Designing a minibinder for a Streptomyces DSBA-like protein

The target is a DSBA-like thioredoxin domain-containing protein from Streptomyces, or possibly one domain of it.

Target sequence: MDGARPGRLAGMNDSPARADAPVLDVWCELQCSDCRSALDDLRALRARYGDRLELRLRHFPLEKHKHAFAAAQAAEEALVQGRGWEYVEAVLGRVERLDREGEPFLVEVAGELGLDAEEFDTALIDGRHILVVDADQAEGKAIGVTGTPTYVIGGERLDGGKSQEGLRERVTEIADRLLAEQE

The starting binder is a helical miniprotein of 64 residues: VVEEMDRLVRENDFSPNLRGHYERFKRKYLAALRSGSGRRSKRDSPERLRKLEARFLAVLRAQQ

The predicted pose of the binder on its target:
Amino acid sequence: MDGARPGRLAGMNDSPARADAPVLDVWCELQCSDCRSALDDLRALRARYGDRLELRLRHFPLEKHKHAFAAAQAAEEALVQGRGWEYVEAVLGRVERLDREGEPFLVEVAGELGLDAEEFDTALIDGRHILVVDADQAEGKAIGVTGTPTYVIGGERLDGGKSQEGLRERVTEIADRLLAEQE
Amino acid sequence: VVEEMDRLVRENDFSPNLRGHYERFKRKYLAALRSGSGRRSKRDSPERLRKLEARFLAVLRAQQ
Repeated sequence: MDGARPGRLAGMNDSPARADAPVLDVWCELQCSDCRSALDDLRALRARYGDRLELRLRHFPLEKHKHAFAAAQAAEEALVQGRGWEYVEAVLGRVERLDREGEPFLVEVAGELGLDAEEFDTALIDGRHILVVDADQAEGKAIGVTGTPTYVIGGERLDGGKSQEGLRERVTEIADRLLAEQE
Repeated sequence: VVEEMDRLVRENDFSPNLRGHYERFKRKYLAALRSGSGRRSKRDSPERLRKLEARFLAVLRAQQ
């Protein structure tokens, strides 16, 4: 294992999921307001399943959103500095500011979370996270992801958006099935 | 330096994300060099500029 993790923002759970837990991948990007609703789904699923469901955020910056790629790199740096989940929540909670202000807002959020601001600013420039985000995006395209949020669990791709309640119910059905199959 | 990075980007079929980031990197790097010549405030040190250059060159070479 090298010093870099594969191209996903693992560790969305409060504690590590069980080794055999089903995995929910959420393909998302931080300039997408519909992904804010995905956070609500993830919080609910985390409360329901605890360590029996592994939650992962996968980067899928949309080309139409000019700050999405930088924001994904920022999320990776926040993860390296130990505040990845908090960073994602803070940026999505104020997505209108990212849309309007761009990279200065990304640095501002890092400062609010007490991250190393100089290292954070450098990470947005030196390209250290480009390959991780690019790899996630390529994998998403290969499995048919075309928009955000998109949920993948048990081999099923669920295209998200404004119908958040239906998506959570469907994810719950699949998760319960997968967990029952392990018994 | 920039000449080698330009060559690598020209000679390889890098992703749109990497190409776009390189253009932004190049603009920021060149601006920092100009400001460094005239040093006023918020100046990147020669050490920081060398670090940025080395790190981004490594990214380009990893994708070669």

The site on the target is mostly helical. It combines hydrophobic residues (Phe69, Ile125, Ile130, Leu131), polar ones (Gln73, Thr122, Gln137) and acidic ones (Glu103, Asp121, Asp126, Asp134) with a loop containing Gly127 and Arg128. The binder faces it with its second and third helices.

Every structure and every effect on binding described here is a computational prediction, and none has been measured. All replacements are in the binder, and each mutant is compared with the baseline, the best design up to that point.

1. Q: Binder His21, in the second helix, hydrogen-bonds to the target's Gln73 and Ile125 backbone and rests against Ile125 and Ile130. Binder Leu52, in the third, contacts target Ile125 and Asp126. What does H21F+L52Y do? A: Predicted binding is reduced. Phe21 touches target Phe69, Ile125, Gly127 and Ile130 but cannot hydrogen-bond through its side chain, while Tyr52 adds contact with Thr122. Binder Lys28 also loses its salt bridge to target Glu103. Either replacement could be responsible.

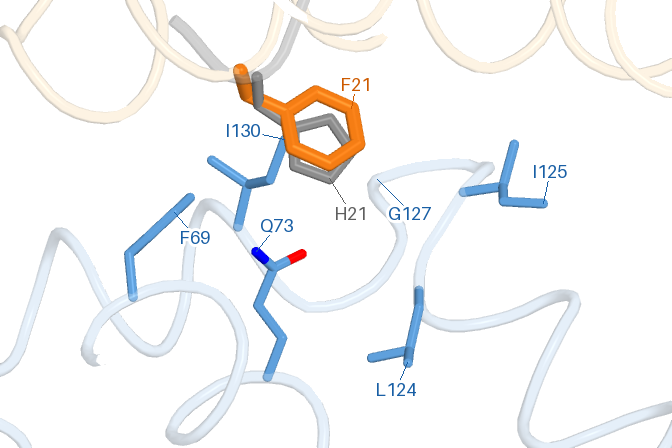
H21F is shown near target Phe69, Gln73, Ile125 and Ile130, with the old side chain gray, the new one orange and target residues blue. The close-ups each come from a single predicted structure, whose polar contacts are dashed; only those that persist from model to model count as bonds in the text.

2. Q: Binder Lys28, in the second helix, forms a salt bridge with target Glu103 and leans on Ile125. How does H21F+K28F fare, with aromatic rings replacing both it and the hydrogen-bonding histidine? A: This mutant is expected to be a weaker binder. Phe28 keeps the contact with target Ile125 but has no charge to offer Glu103, and Phe21 again gives up the hydrogen bonds. The extra nonpolar surface apparently does not repay these polar losses.

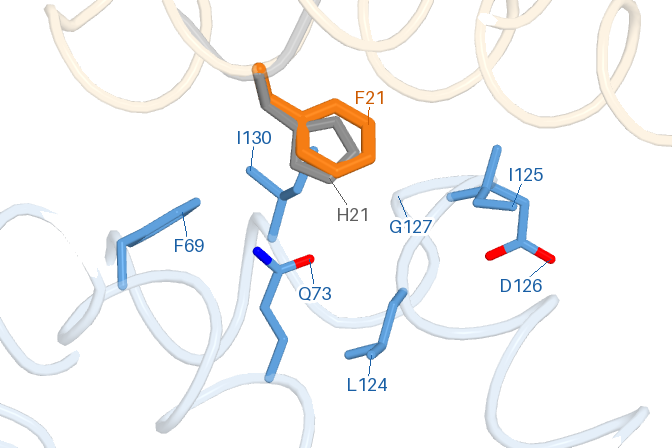
H21F is shown with target Gln73, Ile125, Asp126, Gly127 and Ile130.

3. Q: What about H21F alone, at the position that links target Gln73 and the Ile125 backbone? A: It is predicted to be deleterious. The ring lies against target Leu124 through Gly127 and against Ile130, while binder Phe25 and Lys28 lose touch with Ile125. This isolates a cost at position 21, probably because a backbone group covered by the binder still needs a polar partner.

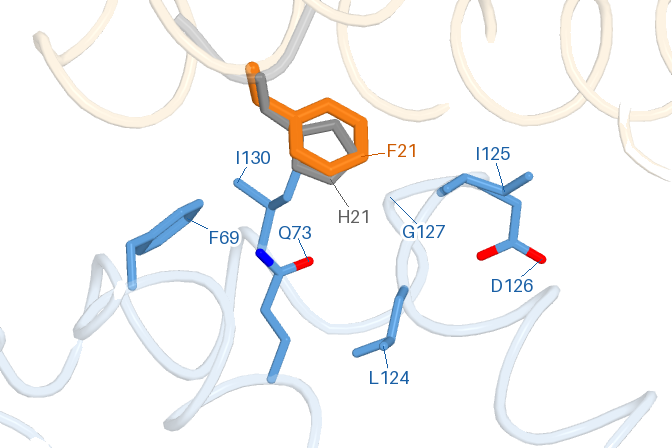
H21F is shown with target Gln73, Leu124, Ile125, Gly127 and Ile130.

4. Q: And L52Y alone, enlarging the leucine that sits against target Ile125 and Asp126? A: It is expected to hurt. Tyr52 hydrogen-bonds to target Thr122 but leaves Ile125. Binder Arg48 loses its salt bridge to target Asp121, and binder Phe56 and Val59 lose contact with Gly127. The larger ring may disturb the seating of the third helix.

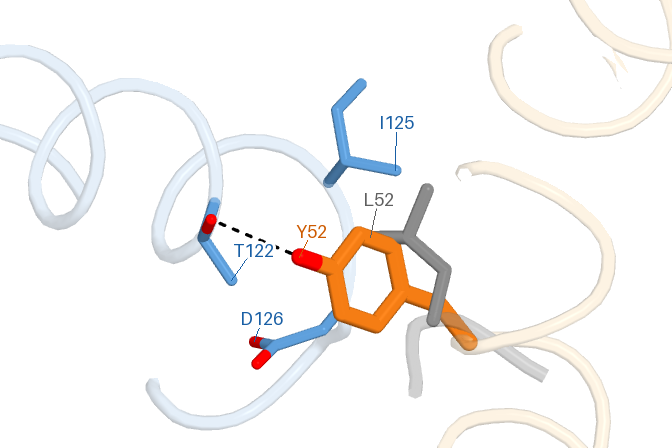
L52Y is shown with target Thr122, Ile125 and Asp126.

5. Q: Binder Lys51, next door in the third helix, has no consistent contact with the target. What follows from K51Y? A: Predicted binding is essentially unchanged, so the baseline stays. Tyr51 touches target Thr122 and hydrogen-bonds to Asp126. These contacts may be too exposed to add much, since water competes well for surface hydrogen bonds.

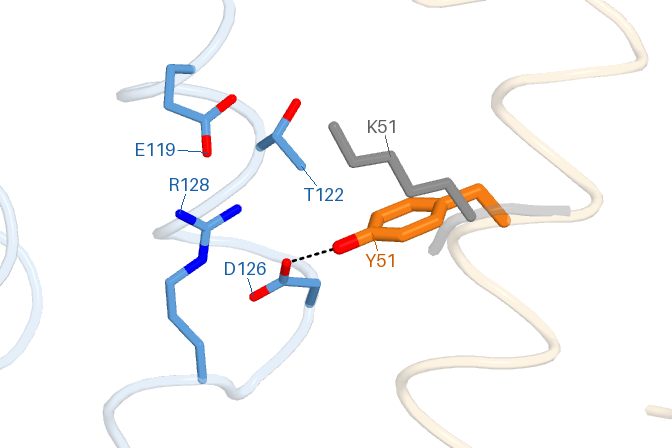
K51Y is shown with target Glu119, Thr122, Asp126 and Arg128.

6. Q: Binder Phe56, in the third helix, covers target Gly127 and Ile130. What is the effect of F56D? A: It is predicted to be strongly deleterious. The complex can no longer be modelled with confidence, so no new contacts can be assigned. Glycine leaves room for a ring to lie close to the backbone, and aspartate probably fails to fill that space while bringing negative charge near target Asp126.

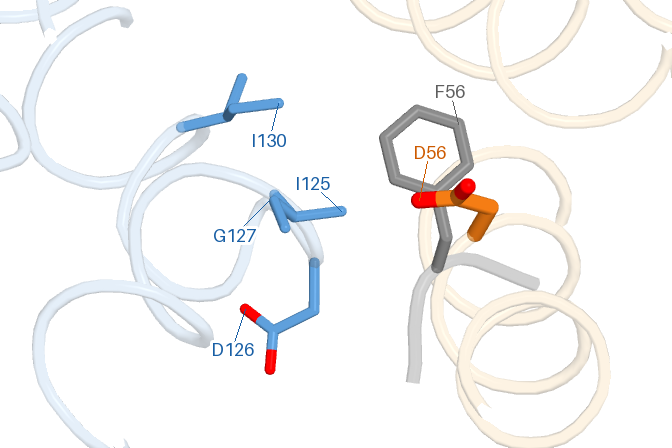
F56D is shown with target Ile125, Asp126, Gly127 and Ile130.

7. Q: Return to binder His21, with its bonds to target Gln73 and the Ile125 backbone. How does H21I, an aliphatic replacement, compare? A: This mutant is expected to be a much weaker binder. Ile21 touches target Phe69 and Ile130 but leaves Gln73 and Ile125. Like phenylalanine it lacks polar side-chain atoms, and its shorter, branched shape may also fit less well than a flat ring.

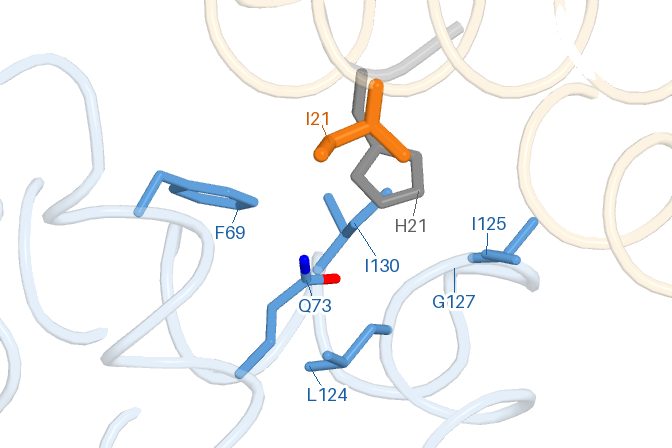
H21I is shown with target Phe69, Gln73, Ile125 and Ile130.

8. Q: Binder Leu33, in the second helix, makes no regular target contact, and binder Gln63, near the chain's end, rests on target Leu131. What does L33K+Q63A do? A: Predicted binding is greatly improved, and this mutant becomes the baseline. Lys33 remains off the interface and Ala63 only grazes target Leu131. Some contacts disappear, including the salt bridge from binder Arg24 to target Glu103, so the contacts do not explain the gain. Lysine may suit the binder's surface and alanine favors helices, but neither replacement can be credited separately.

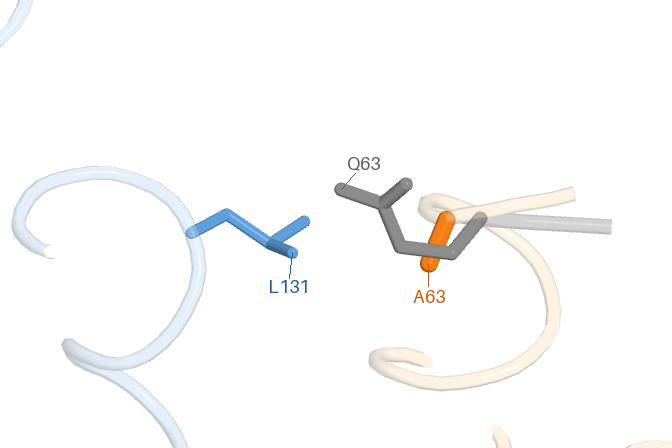
Q63A is shown with target Leu131.

9. Q: In this baseline, binder Leu52 still contacts target Ile125 and Asp126. How does L52Y behave here? A: It is again predicted to be deleterious. Tyr52 touches target Thr122 and Ile125 but leaves Asp126, and binder Arg48 gains a salt bridge to target Glu118. In both backgrounds, tyrosine alone gives up part of leucine's footprint, which suggests a poorer fit.

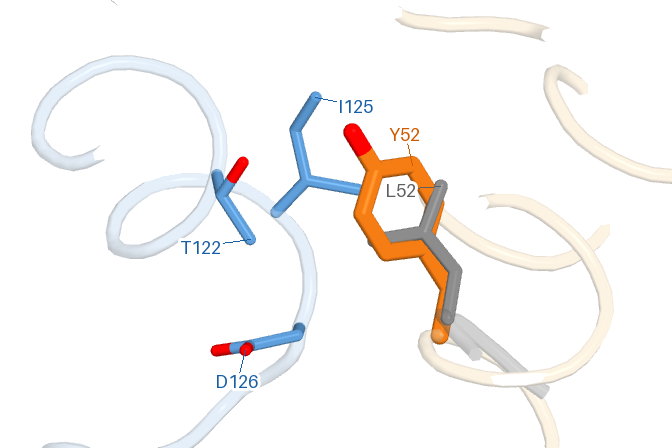
L52Y is shown with target Thr122, Ile125 and Asp126.

10. Q: Binder Arg55, in the third helix, forms a salt bridge with target Asp126 but also lies near the positive Arg128. What comes of R55N? A: The replacement is predicted to be neutral and is not kept. Asn55 touches and hydrogen-bonds to target Asp126, and binder Arg24 regains its bridge to Glu103. Losing an attraction and a repulsion together may roughly balance out.

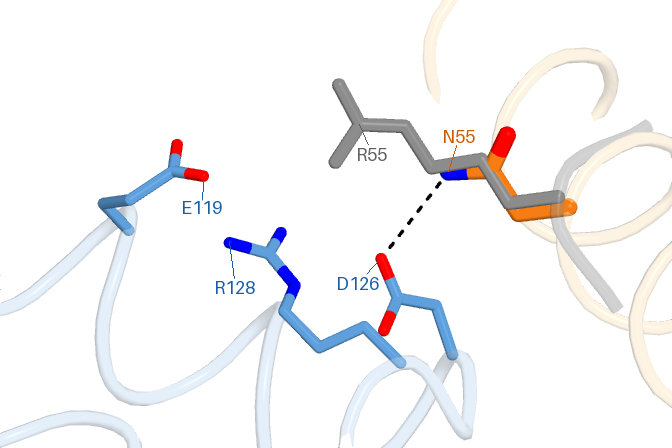
R55N is shown with target Glu119, Asp126 and Arg128.

11. Q: Binder Asn17, early in the second helix, lies against target Phe69 and hydrogen-bonds to Asp134 and Gln137. How does N17H fare? A: Predicted binding is reduced. His17 keeps target Phe69 and Asp134 but loses Gln137, and binder His21 loses its bond to Gln73 while gaining one to the Leu124 backbone. The ring seems unable to reproduce the geometry of asparagine's small amide.

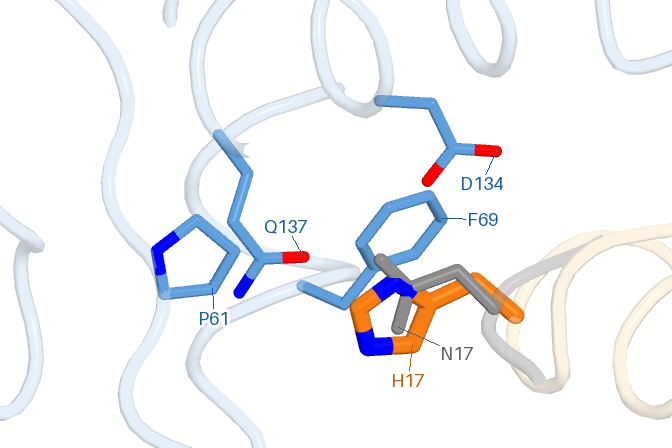
N17H is shown with target Phe69, Asp134 and Gln137.

12. Q: Binder Tyr29 is in the second helix, without any persistent target contact. What does Y29I do? A: It is expected to help, and it joins L33K and Q63A in the baseline. Ile29 also stays clear of the target, so the contacts offer no explanation. Better packing among the binder's own helices is one possibility.

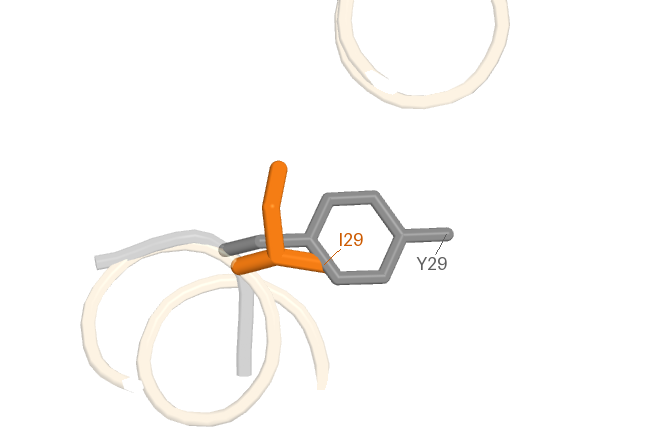
Y29I is shown, with no target residue close enough to be drawn.

13. Q: Binder Asn17 bonds to the acidic Asp134 of the target as well as to Gln137. What happens with a positive charge there, in N17R? A: The mutant is expected to bind far more weakly. Arg17 keeps target Phe69 and Gln137 and reaches the Pro61 backbone, but it leaves Asp134. Binder Arg43 also loses a salt bridge to target Asp121. Arginine is probably too long to use the nearby acid.

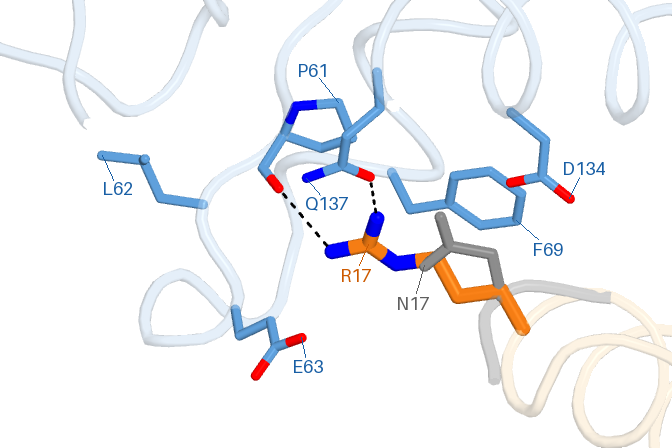
N17R is shown with target Pro61, Phe69, Asp134 and Gln137.

14. Q: Binder Arg43, in a loop, pairs with target Asp121, and binder Phe56 now spans target Asp126, Gly127 and Ile130. What is the result of R43K+F56V? A: The pair is expected to hurt. Lys43 preserves the salt bridge, whereas Val56 retains only target Asp126, though binder Val59 picks up Ile130. Losing the ring is the likelier cause, but this mutant does not separate the two replacements.

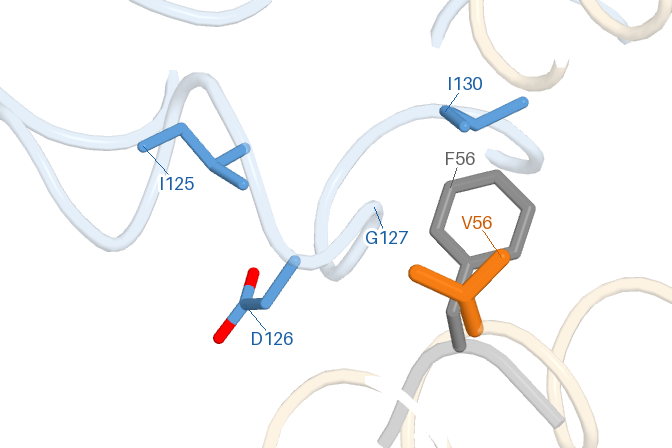
F56V is shown with target Ile125, Asp126, Gly127 and Ile130.

15. Q: What about N17Q+I29F, which lengthens the amide bonded to target Asp134 and Gln137 and puts a ring back at the noncontacting binder position 29? A: Predicted binding is reduced. Gln17 keeps target Phe69 and Gln137 but misses Asp134, and Phe29 stays off the interface. Either could contribute, although every replacement tried at position 17 drops one of asparagine's partners, suggesting that length matters there.

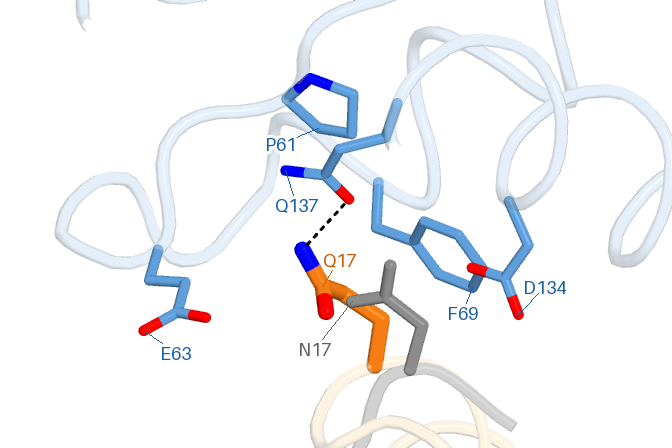
N17Q is shown with target Phe69, Asp134 and Gln137.

16. Q: Binder Leu18, in the second helix, contacts target Ile130, as does the hydrogen-bonding His21. How does L18I+H21I compare? A: It is predicted to be deleterious. Ile18 merely brushes target Ile130, Leu131 and Asp134. Ile21 again touches Phe69 and Ile130 without hydrogen bonds, and binder Phe25 leaves target Ile125. H21I alone was unfavorable in an earlier baseline and could account for this, so the effect of L18I remains uncertain.

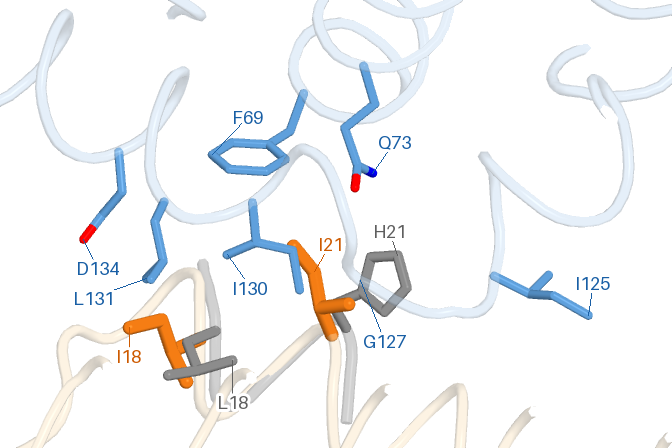
H21I and L18I are shown with target Phe69, Gln73, Ile125, Ile130, Leu131 and Asp134.

17. Q: In the third helix, binder Arg48 hydrogen-bonds to target Thr122, and binder Ala62 just reaches target Leu131. What does R48S+A62M do? A: Predicted binding is about the same, and neither replacement is carried forward. Ser48 has no lasting target contact, while Met62 settles against target Leu131. The loss and gain may cancel, or both may be minor.

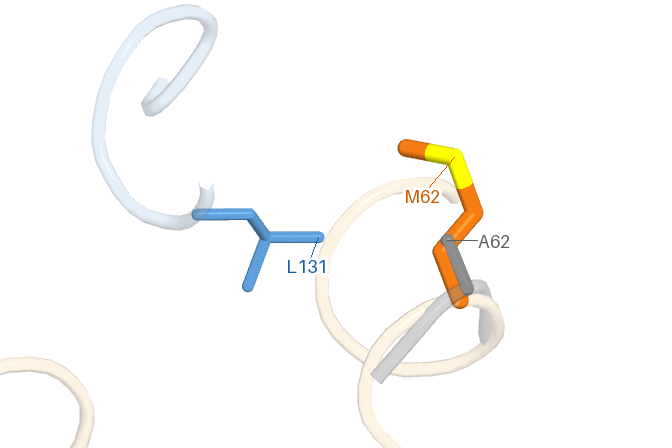
A62M is shown with target Leu131.

18. Q: Consider N17H+F56A, replacing the asparagine bonded to target Asp134 and Gln137 and the ring over Gly127 and Ile130. What happens? A: Predicted binding is sharply reduced. His17 again misses target Gln137, and Ala56 makes only glancing contact with Asp126. Binder His21, Leu52 and Val59 lose contacts with target Gln73, Asp126 and Gly127, respectively. The drop exceeds that of N17H alone in an earlier baseline, suggesting an added cost from removing the ring.

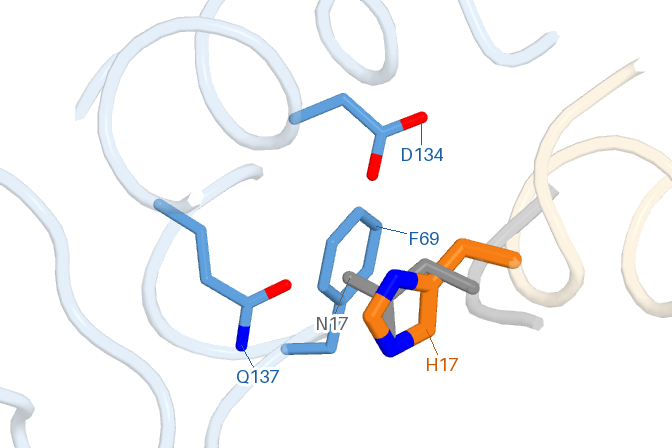
N17H is shown with target Phe69, Asp134 and Gln137.

The best design is mutant 12, carrying Y29I+L33K+Q63A. It is expected to be a much stronger binder than the starting design, and its interface is predicted with confidence.

Final sequence: VVEEMDRLVRENDFSPNLRGHYERFKRKILAAKRSGSGRRSKRDSPERLRKLEARFLAVLRAAQ

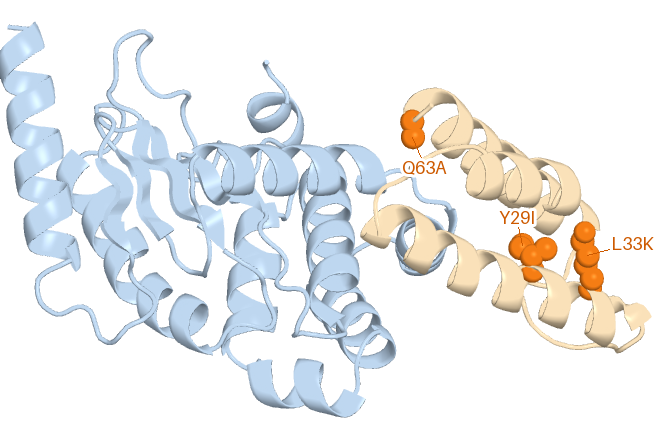
The whole final complex is shown with the target pale blue, the binder pale orange and side chains that differ from the start as orange spheres.

What does this target want from a binder? The predictions favor a hydrophobic center with precisely placed polar groups beside it. Binder position 56 needs a large nonpolar side chain such as phenylalanine over target Gly127 and Ile130, and position 52 prefers leucine to tyrosine against Ile125 and Asp126. Position 21 favors histidine, bonding to target Gln73 and the Ile125 backbone, and position 17 favors asparagine, reaching both Asp134 and Gln137.

Binder Ser15, Leu18, Phe25 and Val59 complete the modelled surface, along with salt bridges from binder Lys28 and Arg43 to target Glu103 and Asp121, though none of these positions was tested alone. Binder positions 51 and 55, and 48 and 62 as a pair, appear more tolerant.

The predictions argue against nonpolar residues at binder position 21, larger ones at 17, tyrosine at 52, and small or acidic ones at 56. They favor keeping those central side chains and refining the rest of the binder, here with Ile29 and the combination of Lys33 and Ala63, which make little or no contact with the target.